Scientist: The target is a Fis family transcriptional regulator from Catenovulum: MNKKQIKKTEKQIIEQLTKVCHLALAQIEGFVWLTHKVNYDQLQSSLIVICVFDTQASASQAQLKQQQITLKDWIVEHLKTVNICLNKPDKQIKLDNEQACEKQHQGNWHARISQL

The starting binder is a nanobody: QVQLVESGGGLVQAGGSLRLSCAVSGRTLSNYDNGWFRQAPGKEREFVATINWSDGSTLYADSVKGRFTISRDTAKNMVFLQMNSLKIEDTALYYCAVLEPTKVNVGPIYGFRAYWGQGTQVTVSS

A model of the two together, with the target as the first chain:
């Protein structure tokens, strides 16, 4: 993709994932933030969304309530409105938590997310 | 620690108006959003509106666009929600929130550490 297309696509991703963040903040206890990483040469296969919880316990509770499915569905639905269809959503949408990053990476999210 | 006190809830007839207020105190935050969320009986809590404290940019849920207006008074550390053309479906416990951005060394970040008030009840009657 050229620079102009990349900038437009990045803005669209940010707008849509912001809407997902507001849904998650409202409905999913312990959800704190999300981020994404992407290679615009391979957008549909490389886009990864990481949903971060404050604790391991709240992340586990969200899984017991099947809220990881809810997050996946919101992300897939919102990205689809801007013509972004994830090839493997189950692998491209990940749950994580701040306690795990602190324990395993000393709070360094750059290091943790670079392993993906 | 951040403290949030909502006020202005009450009983109002459908088609009427109500103004909610939220006083924010405690720790000074320079880059955060204020928001309103609501929870009706038997339903999940839902996003209503946010305003960025620094630049005043706003975002609204589709269900309230054109009827609700979020605003702030930076001198008084207050945020407001003007609710017009109220519907029975707007009946809920309304929560004020402070959404503090997480400072991490990664790409774009969407989300915040949220601090919640206790809520103020809005009841819309027919």
């Amino acid at each position: 993709m050229n620079k102009k297309q990349i900038k437009k696509t990045e803005k669209q991703i940010i707008e849509q994932l912001t809407k997902v963040c507001h849904l998650a903040l409202a409905q999913i206890e312990g959800f704190v933030w999300l981020t994404h990483k992407v290679n615009y040469d391979q957008l549909q296969s490389s886009l990864i969304v990481i949903c971060v919880f404050d604790t391991q316990a709240s992340a586990s509770q969200a899984q017991l309530k099947q809220q990881q499915i809810t997050l996946k569905d919101w992300i897939v639905e919102h990205l689809k409105t801007v013509n972004i269809c994830l090839n493997k959503p189950d692998k491209q949408i990940k749950l994580d938590n701040e306690q795990a990053c602190e324990k395993q990476h000393q709070g360094n999210w750059h290091a943790r997310i670079s392993q993906l | 620690q951040v403290q949030l006190v909502e006020s202005g809830g009450g009983l109002v007839q459908a088609g009427g108006s109500l103004r909610l207020s939220c006083a924010v105190s405690g720790r000074t935050l320079s880059n955060y959003d204020n928001g309103w969320f609501r929870q009706a009986p038997g339903k999940e809590r839902e996003f209503v509106a946010t305003i960025n404290w620094s630049d005043g940019s706003t975002l609204y849920a589709d269900s309230v666009k054109g009827r609700f207006t979020i605003s702030r008074d930076t001198a008084k550390n207050m945020v407001f929600l003007q609710m017009n053309s109220l519907k029975i479906e707007d009946t809920a416990l309304y929560y004020c929130a402070v959404l503090e951005p997480t400072k991490v060394n990664v790409g774009p970040i969407y989300g915040f550490r949220a601090y919640w008030g206790q809520g103020t009840q809005v009841t819309v009657s027919s």

Where do they meet?

Colleague: The binder's CDR3 runs along target strand V32–H36 and reaches neighbouring helices, while its framework rests against target H22, L25, A26 and Q27. Numbering is sequential along each chain, without an antibody scheme. All structures and binding effects here are computed, not observed.

Scientist: Binder F112, in CDR3, shares a backbone hydrogen bond with target V32. Tell me whether F112Y affects binding.

Colleague: It seems to: predicted binding improves greatly, and this mutant becomes the parent. Tyrosine keeps the same bond, so the contacts don't explain the gain.

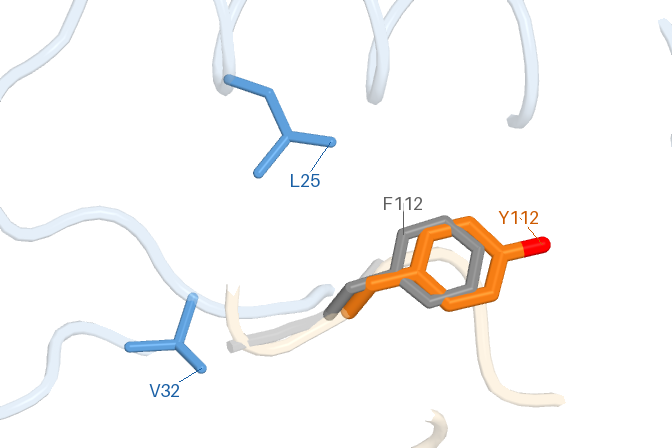
F112Y beside target L25 and V32, with the old side chain gray, the new one orange and target residues blue. Each close-up shows one of several predicted models, with close polar atoms joined by dashes; a bond that most other predictions lack is treated as absent in the text.

Scientist: Binder L59, in CDR2, grazes target T18 and H22; L99, in CDR3, has no lasting contact in this parent. Is L59P/L99F a help, a hindrance, or neither?

Colleague: A major hindrance, as modelled. F99 meets target H22 and L25, but binder R45 loses its packing against target A26. Proline may distort CDR2, or phenylalanine may displace the framework.

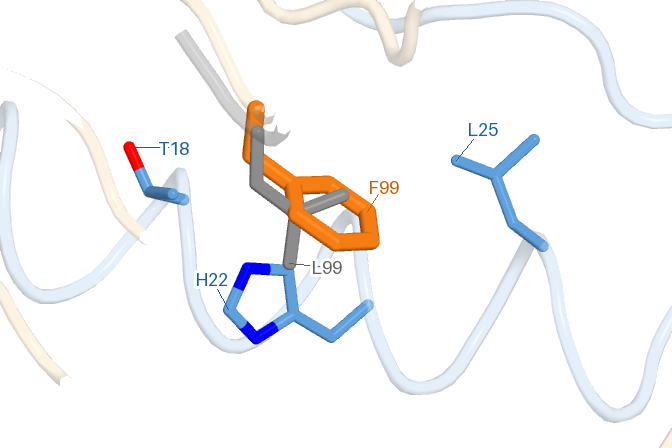
L99F near target T18, H22 and L25, with the old binder laid onto the new pose.

Scientist: Binder Y110, in CDR3, nestles among target I14, L17, C21 and L34–H36, hydrogen-bonding to H36 and the L34 backbone. What does Y110K do to affinity?

Colleague: Reduces it, in the prediction. Lysine only brushes target C21, and neighbouring loop contacts rearrange. A flexible, charged chain probably suits this largely nonpolar pocket poorly.

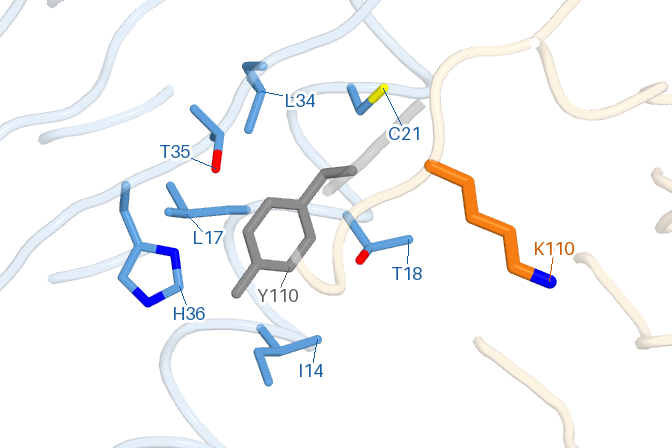
Y110K among target I14, L17, C21, L34 and H36.

Scientist: Y110F/Y112W changes that pocket residue and the binder's partner for target V32. Is binding worse or better?

Colleague: Predicted to be far worse, with no reliable pose. The lost hydroxyl or the bulkier tryptophan could be responsible.

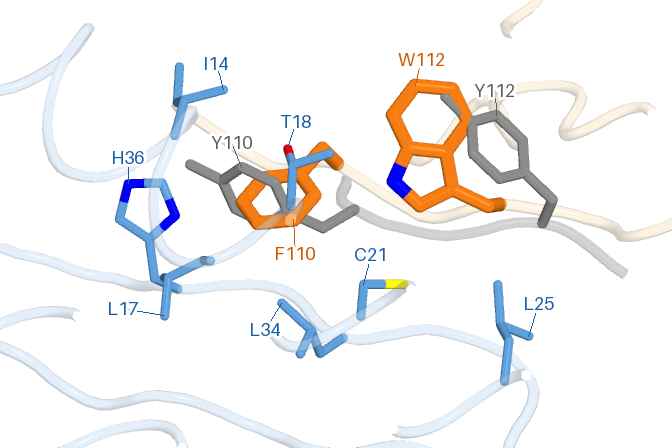
Y110F/Y112W near target I14, C21, L25 and H36.

Scientist: Binder R113, in CDR3, touches target V32 and forms a salt bridge with E98. Does Y110R/R113L, which also changes the pocket residue, undermine the parent?

Colleague: Yes, severely, by the prediction. No convincing complex emerges. Burying a charge and removing the salt bridge could both cost binding.

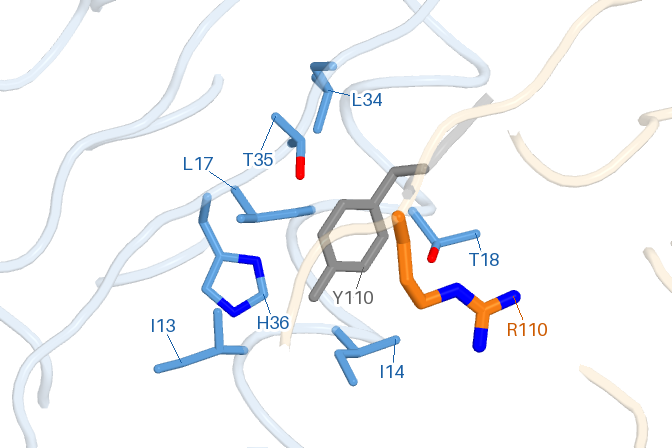
Y110R among target I14, L17, L34 and H36.

Scientist: Binder D55, in CDR2, has no steady partner; P108, in CDR3, touches target H36 and bonds through its backbone to T35. After D55G/P108R, does the binder bind more or less avidly?

Colleague: Much more avidly, the prediction suggests, so both mutations enter the parent. R108 keeps the backbone bond and lies against target I14. Its long aliphatic stem may help, though glycine's share can't be separated.

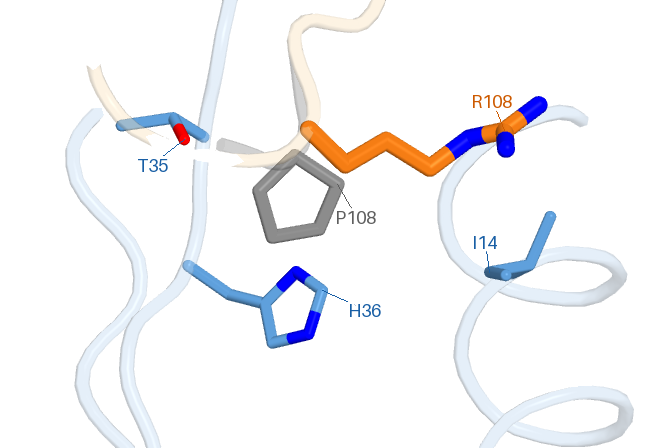
P108R beside target I14, T35 and H36.

Scientist: Binder G111, in CDR3, skims target C21, V32 and W33. Does G111E affect binding?

Colleague: It seems to: computed binding weakens sharply, and the pose becomes uncertain. There is probably no room for a side chain so close to the strand.

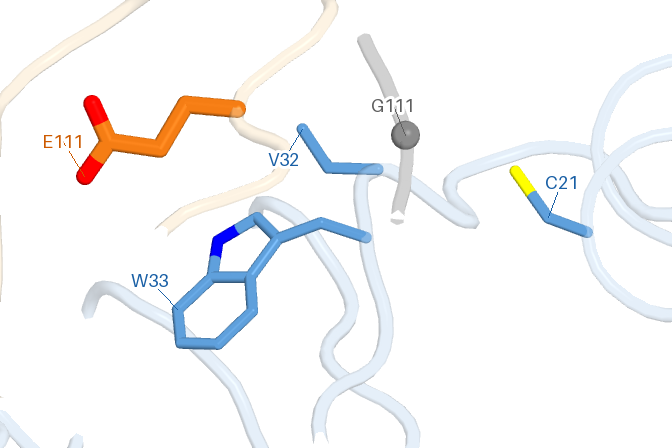
G111E near target C21, V32 and W33, with the mutant laid onto the parent's pose.

Scientist: In CDR3, binder P101 makes no stable contact, while Y112 bonds to target V32. Your verdict on P101R/Y112R?

Colleague: A large predicted hindrance. R101 finds no partner and R112 keeps the backbone bond. Binder N105 gains hydrogen bonds, while R45 loses one to target A26. Losing the aromatic ring or proline's rigidity may be the cost.

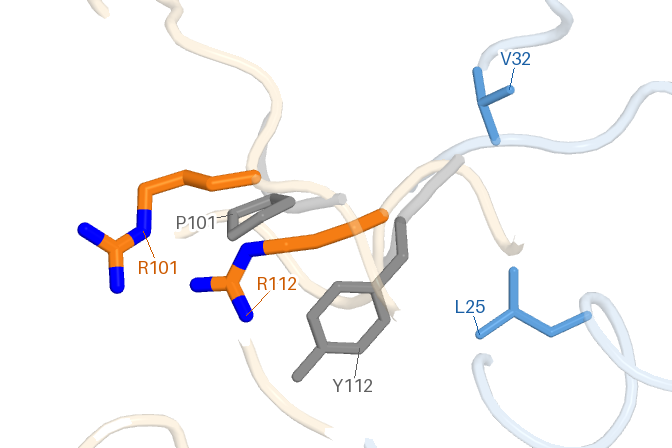
P101R/Y112R with target L25 and V32.

Scientist: Binder N105, in CDR3, grazes target H110, and G111 sits by the target strand. What does N105H/G111R do to affinity?

Colleague: Reduces predicted affinity greatly, leaving no dependable pose. Crowding at binder position 111 would fit the glutamate result, although histidine may contribute.

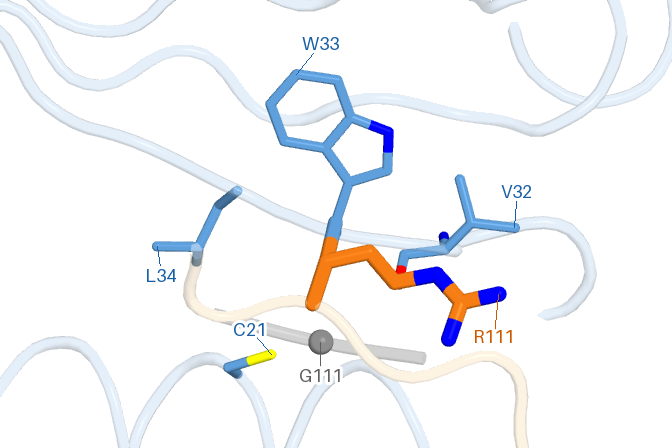
G111R near target C21, V32, W33 and L34.

Scientist: Binder L59 now rests on target H22, and I109, in CDR3, on target W33. Is binding worse or better with L59Y/I109V?

Colleague: Better, as modelled, and this becomes the parent. Y59 covers target T18 and H22, while V109 stays on W33. Binder N105 gains hydrogen bonds to target N108 and the W109 and H110 backbones. Broader helix coverage may help, but neither mutation appears alone.

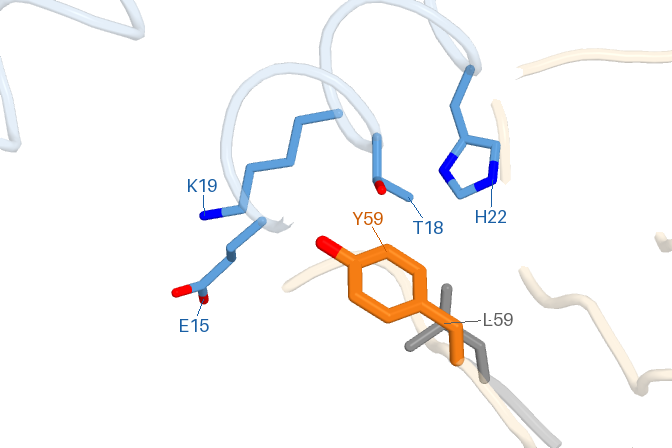
L59Y beside target E15, T18, K19 and H22.

Scientist: Binder T102, in CDR3, leans on target W33, and N105 holds those new bonds. Does T102F/N105F undermine the parent?

Colleague: Yes, predicted binding falls steeply. F102 reaches target V32 as well as W33, but F105 merely brushes target H110, and binder Y112 loses a contact with target L25. The added packing probably can't repay the lost hydrogen bonds.

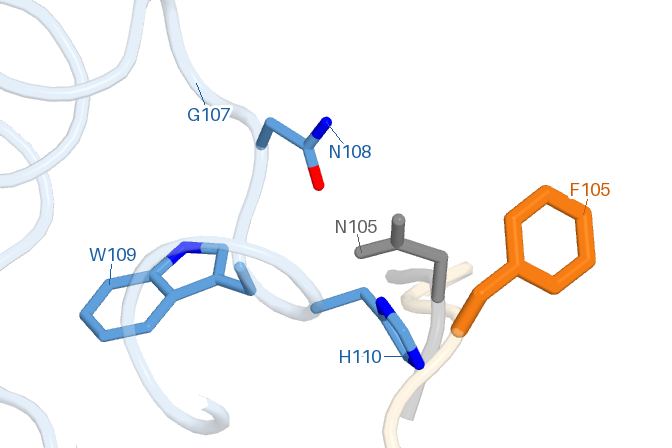
N105F near target G107, N108, W109 and H110.

Scientist: Binder V109 touches target W33, and Y110 fills its pocket, now including target T18. After V109L/Y110V, is binding more or less avid?

Colleague: Far less, the prediction suggests, with no settled pose. Valine is probably too short for the pocket; leucine's effect is unresolved.

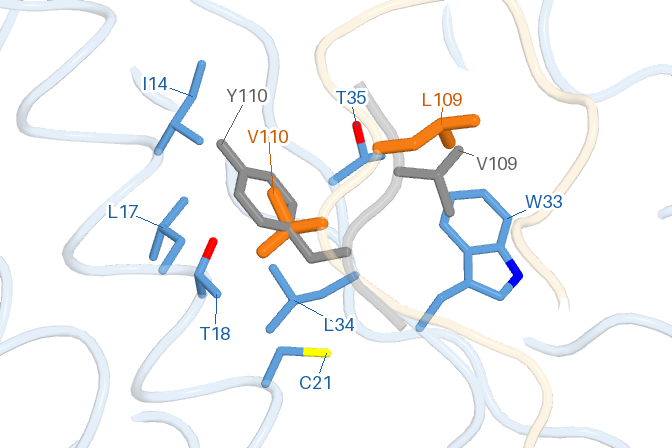
V109L/Y110V near target I14, C21, W33 and L34.

Scientist: Tell me whether Y110T alone, in that same pocket, affects binding.

Colleague: It seems to: modelled binding weakens greatly, and the binder has no trustworthy placement. Threonine has a hydroxyl but presumably lacks the ring's reach and packing surface.

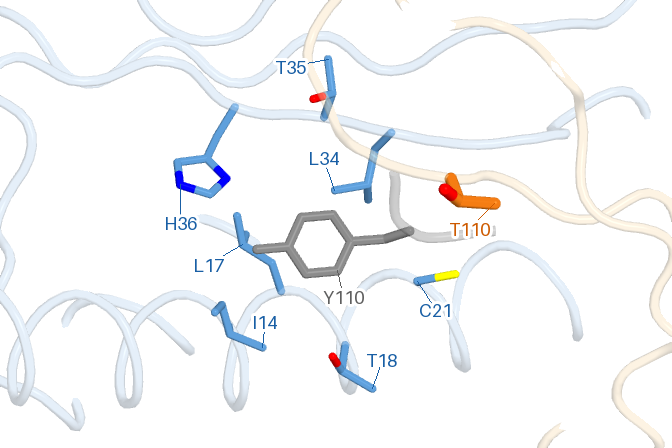
Y110T among target I14, L17, C21 and H36, with the mutant laid onto the parent's pose.

Scientist: N105S/Y110T changes both the binder's link to target N108–H110 and its pocket residue. Help, hindrance, or neither?

Colleague: A severe predicted hindrance, without a clear pose. Y110T alone does as much, so this says little about serine.

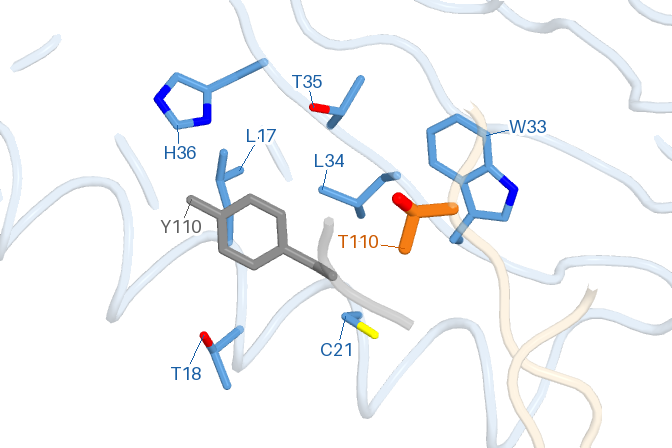
Y110T near target L17, C21, W33 and H36, with the mutant laid onto the parent's pose.

Scientist: Binder V106, in CDR3, sits against target W109 and I113. What does V106F do to affinity?

Colleague: Reduces it, as computed. Phenylalanine keeps target I113 but trades W109 for T35 and H110. The larger ring may not fit where valine does.

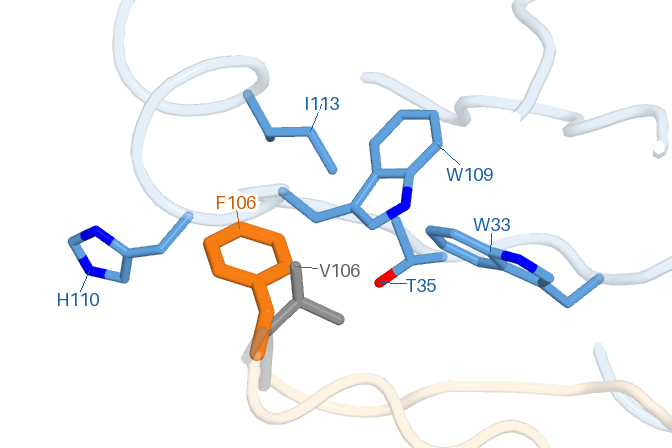
V106F among target T35, W109, H110 and I113.

Scientist: Binder Y112 contacts target L25 besides bonding to V32. Is binding worse or better with Y112I?

Colleague: Much worse, in the prediction. The backbone bond survives but the L25 contact goes, suggesting that isoleucine can't reach the helix as tyrosine does.

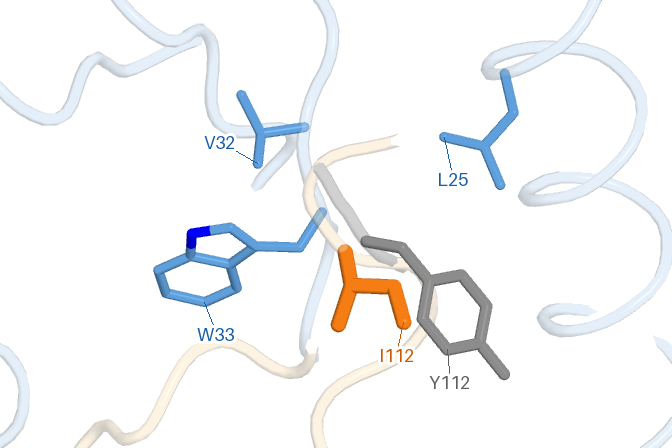
Y112I beside target L25, V32 and W33.

Scientist: Binder N105 bonds to target N108–H110, and binder Y110 to target L34 and H36. Does N105P/Y110F undermine the parent?

Colleague: Yes, expected binding drops sharply, and no pose is reliable. Proline lacks asparagine's amide and phenylalanine lacks tyrosine's hydroxyl, so either could cost hydrogen bonds.

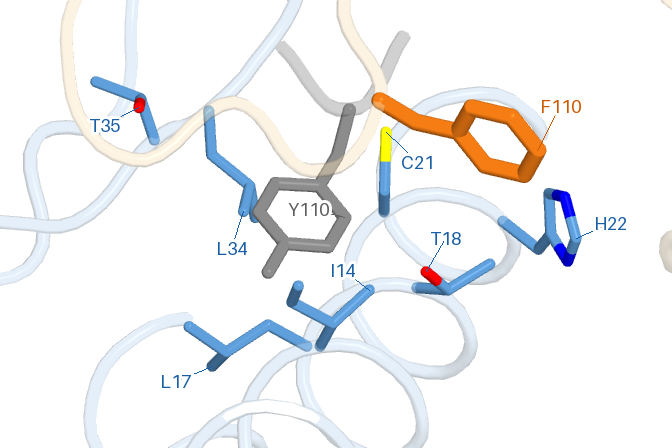
Y110F among target I14, L17, C21 and L34.

Scientist: Which design comes out best?

Colleague: The one carrying D55G/L59Y/P108R/I109V/F112Y, predicted to bind far better than the start, with a confidently modelled interface: QVQLVESGGGLVQAGGSLRLSCAVSGRTLSNYDNGWFRQAPGKEREFVATINWSGGSTYYADSVKGRFTISRDTAKNMVFLQMNSLKIEDTALYYCAVLEPTKVNVGRVYGYRAYWGQGTQVTVSS

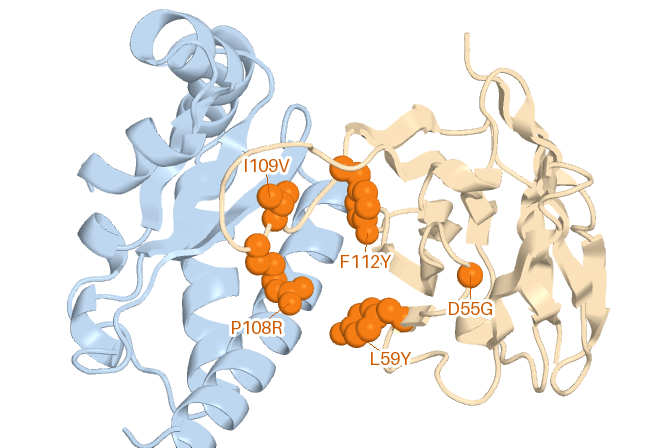
The final complex, with the target pale blue, the binder pale orange and side chains that differ from the start as orange spheres.

Scientist: What does this target want from a binder?

Colleague: The predictions favor a CDR3 paired with the target strand through backbone bonds, with binder Y110 filling the pocket, G111 leaving clearance and Y112 reaching target L25. They favor compact V106 against target W109 and I113. Binder R108, V109, G55 and Y59 are supported only through paired mutations, as are N105's hydrogen bonds and R113's salt bridge. The framework covers the target helix, where binder D62 also pairs with target K19.

They disfavor small or charged residues at binder position 110, large charged ones at 111, phenylalanine at 106 and loss of the ring at 112. Even phenylalanine at 110 fares poorly, though it never appears alone.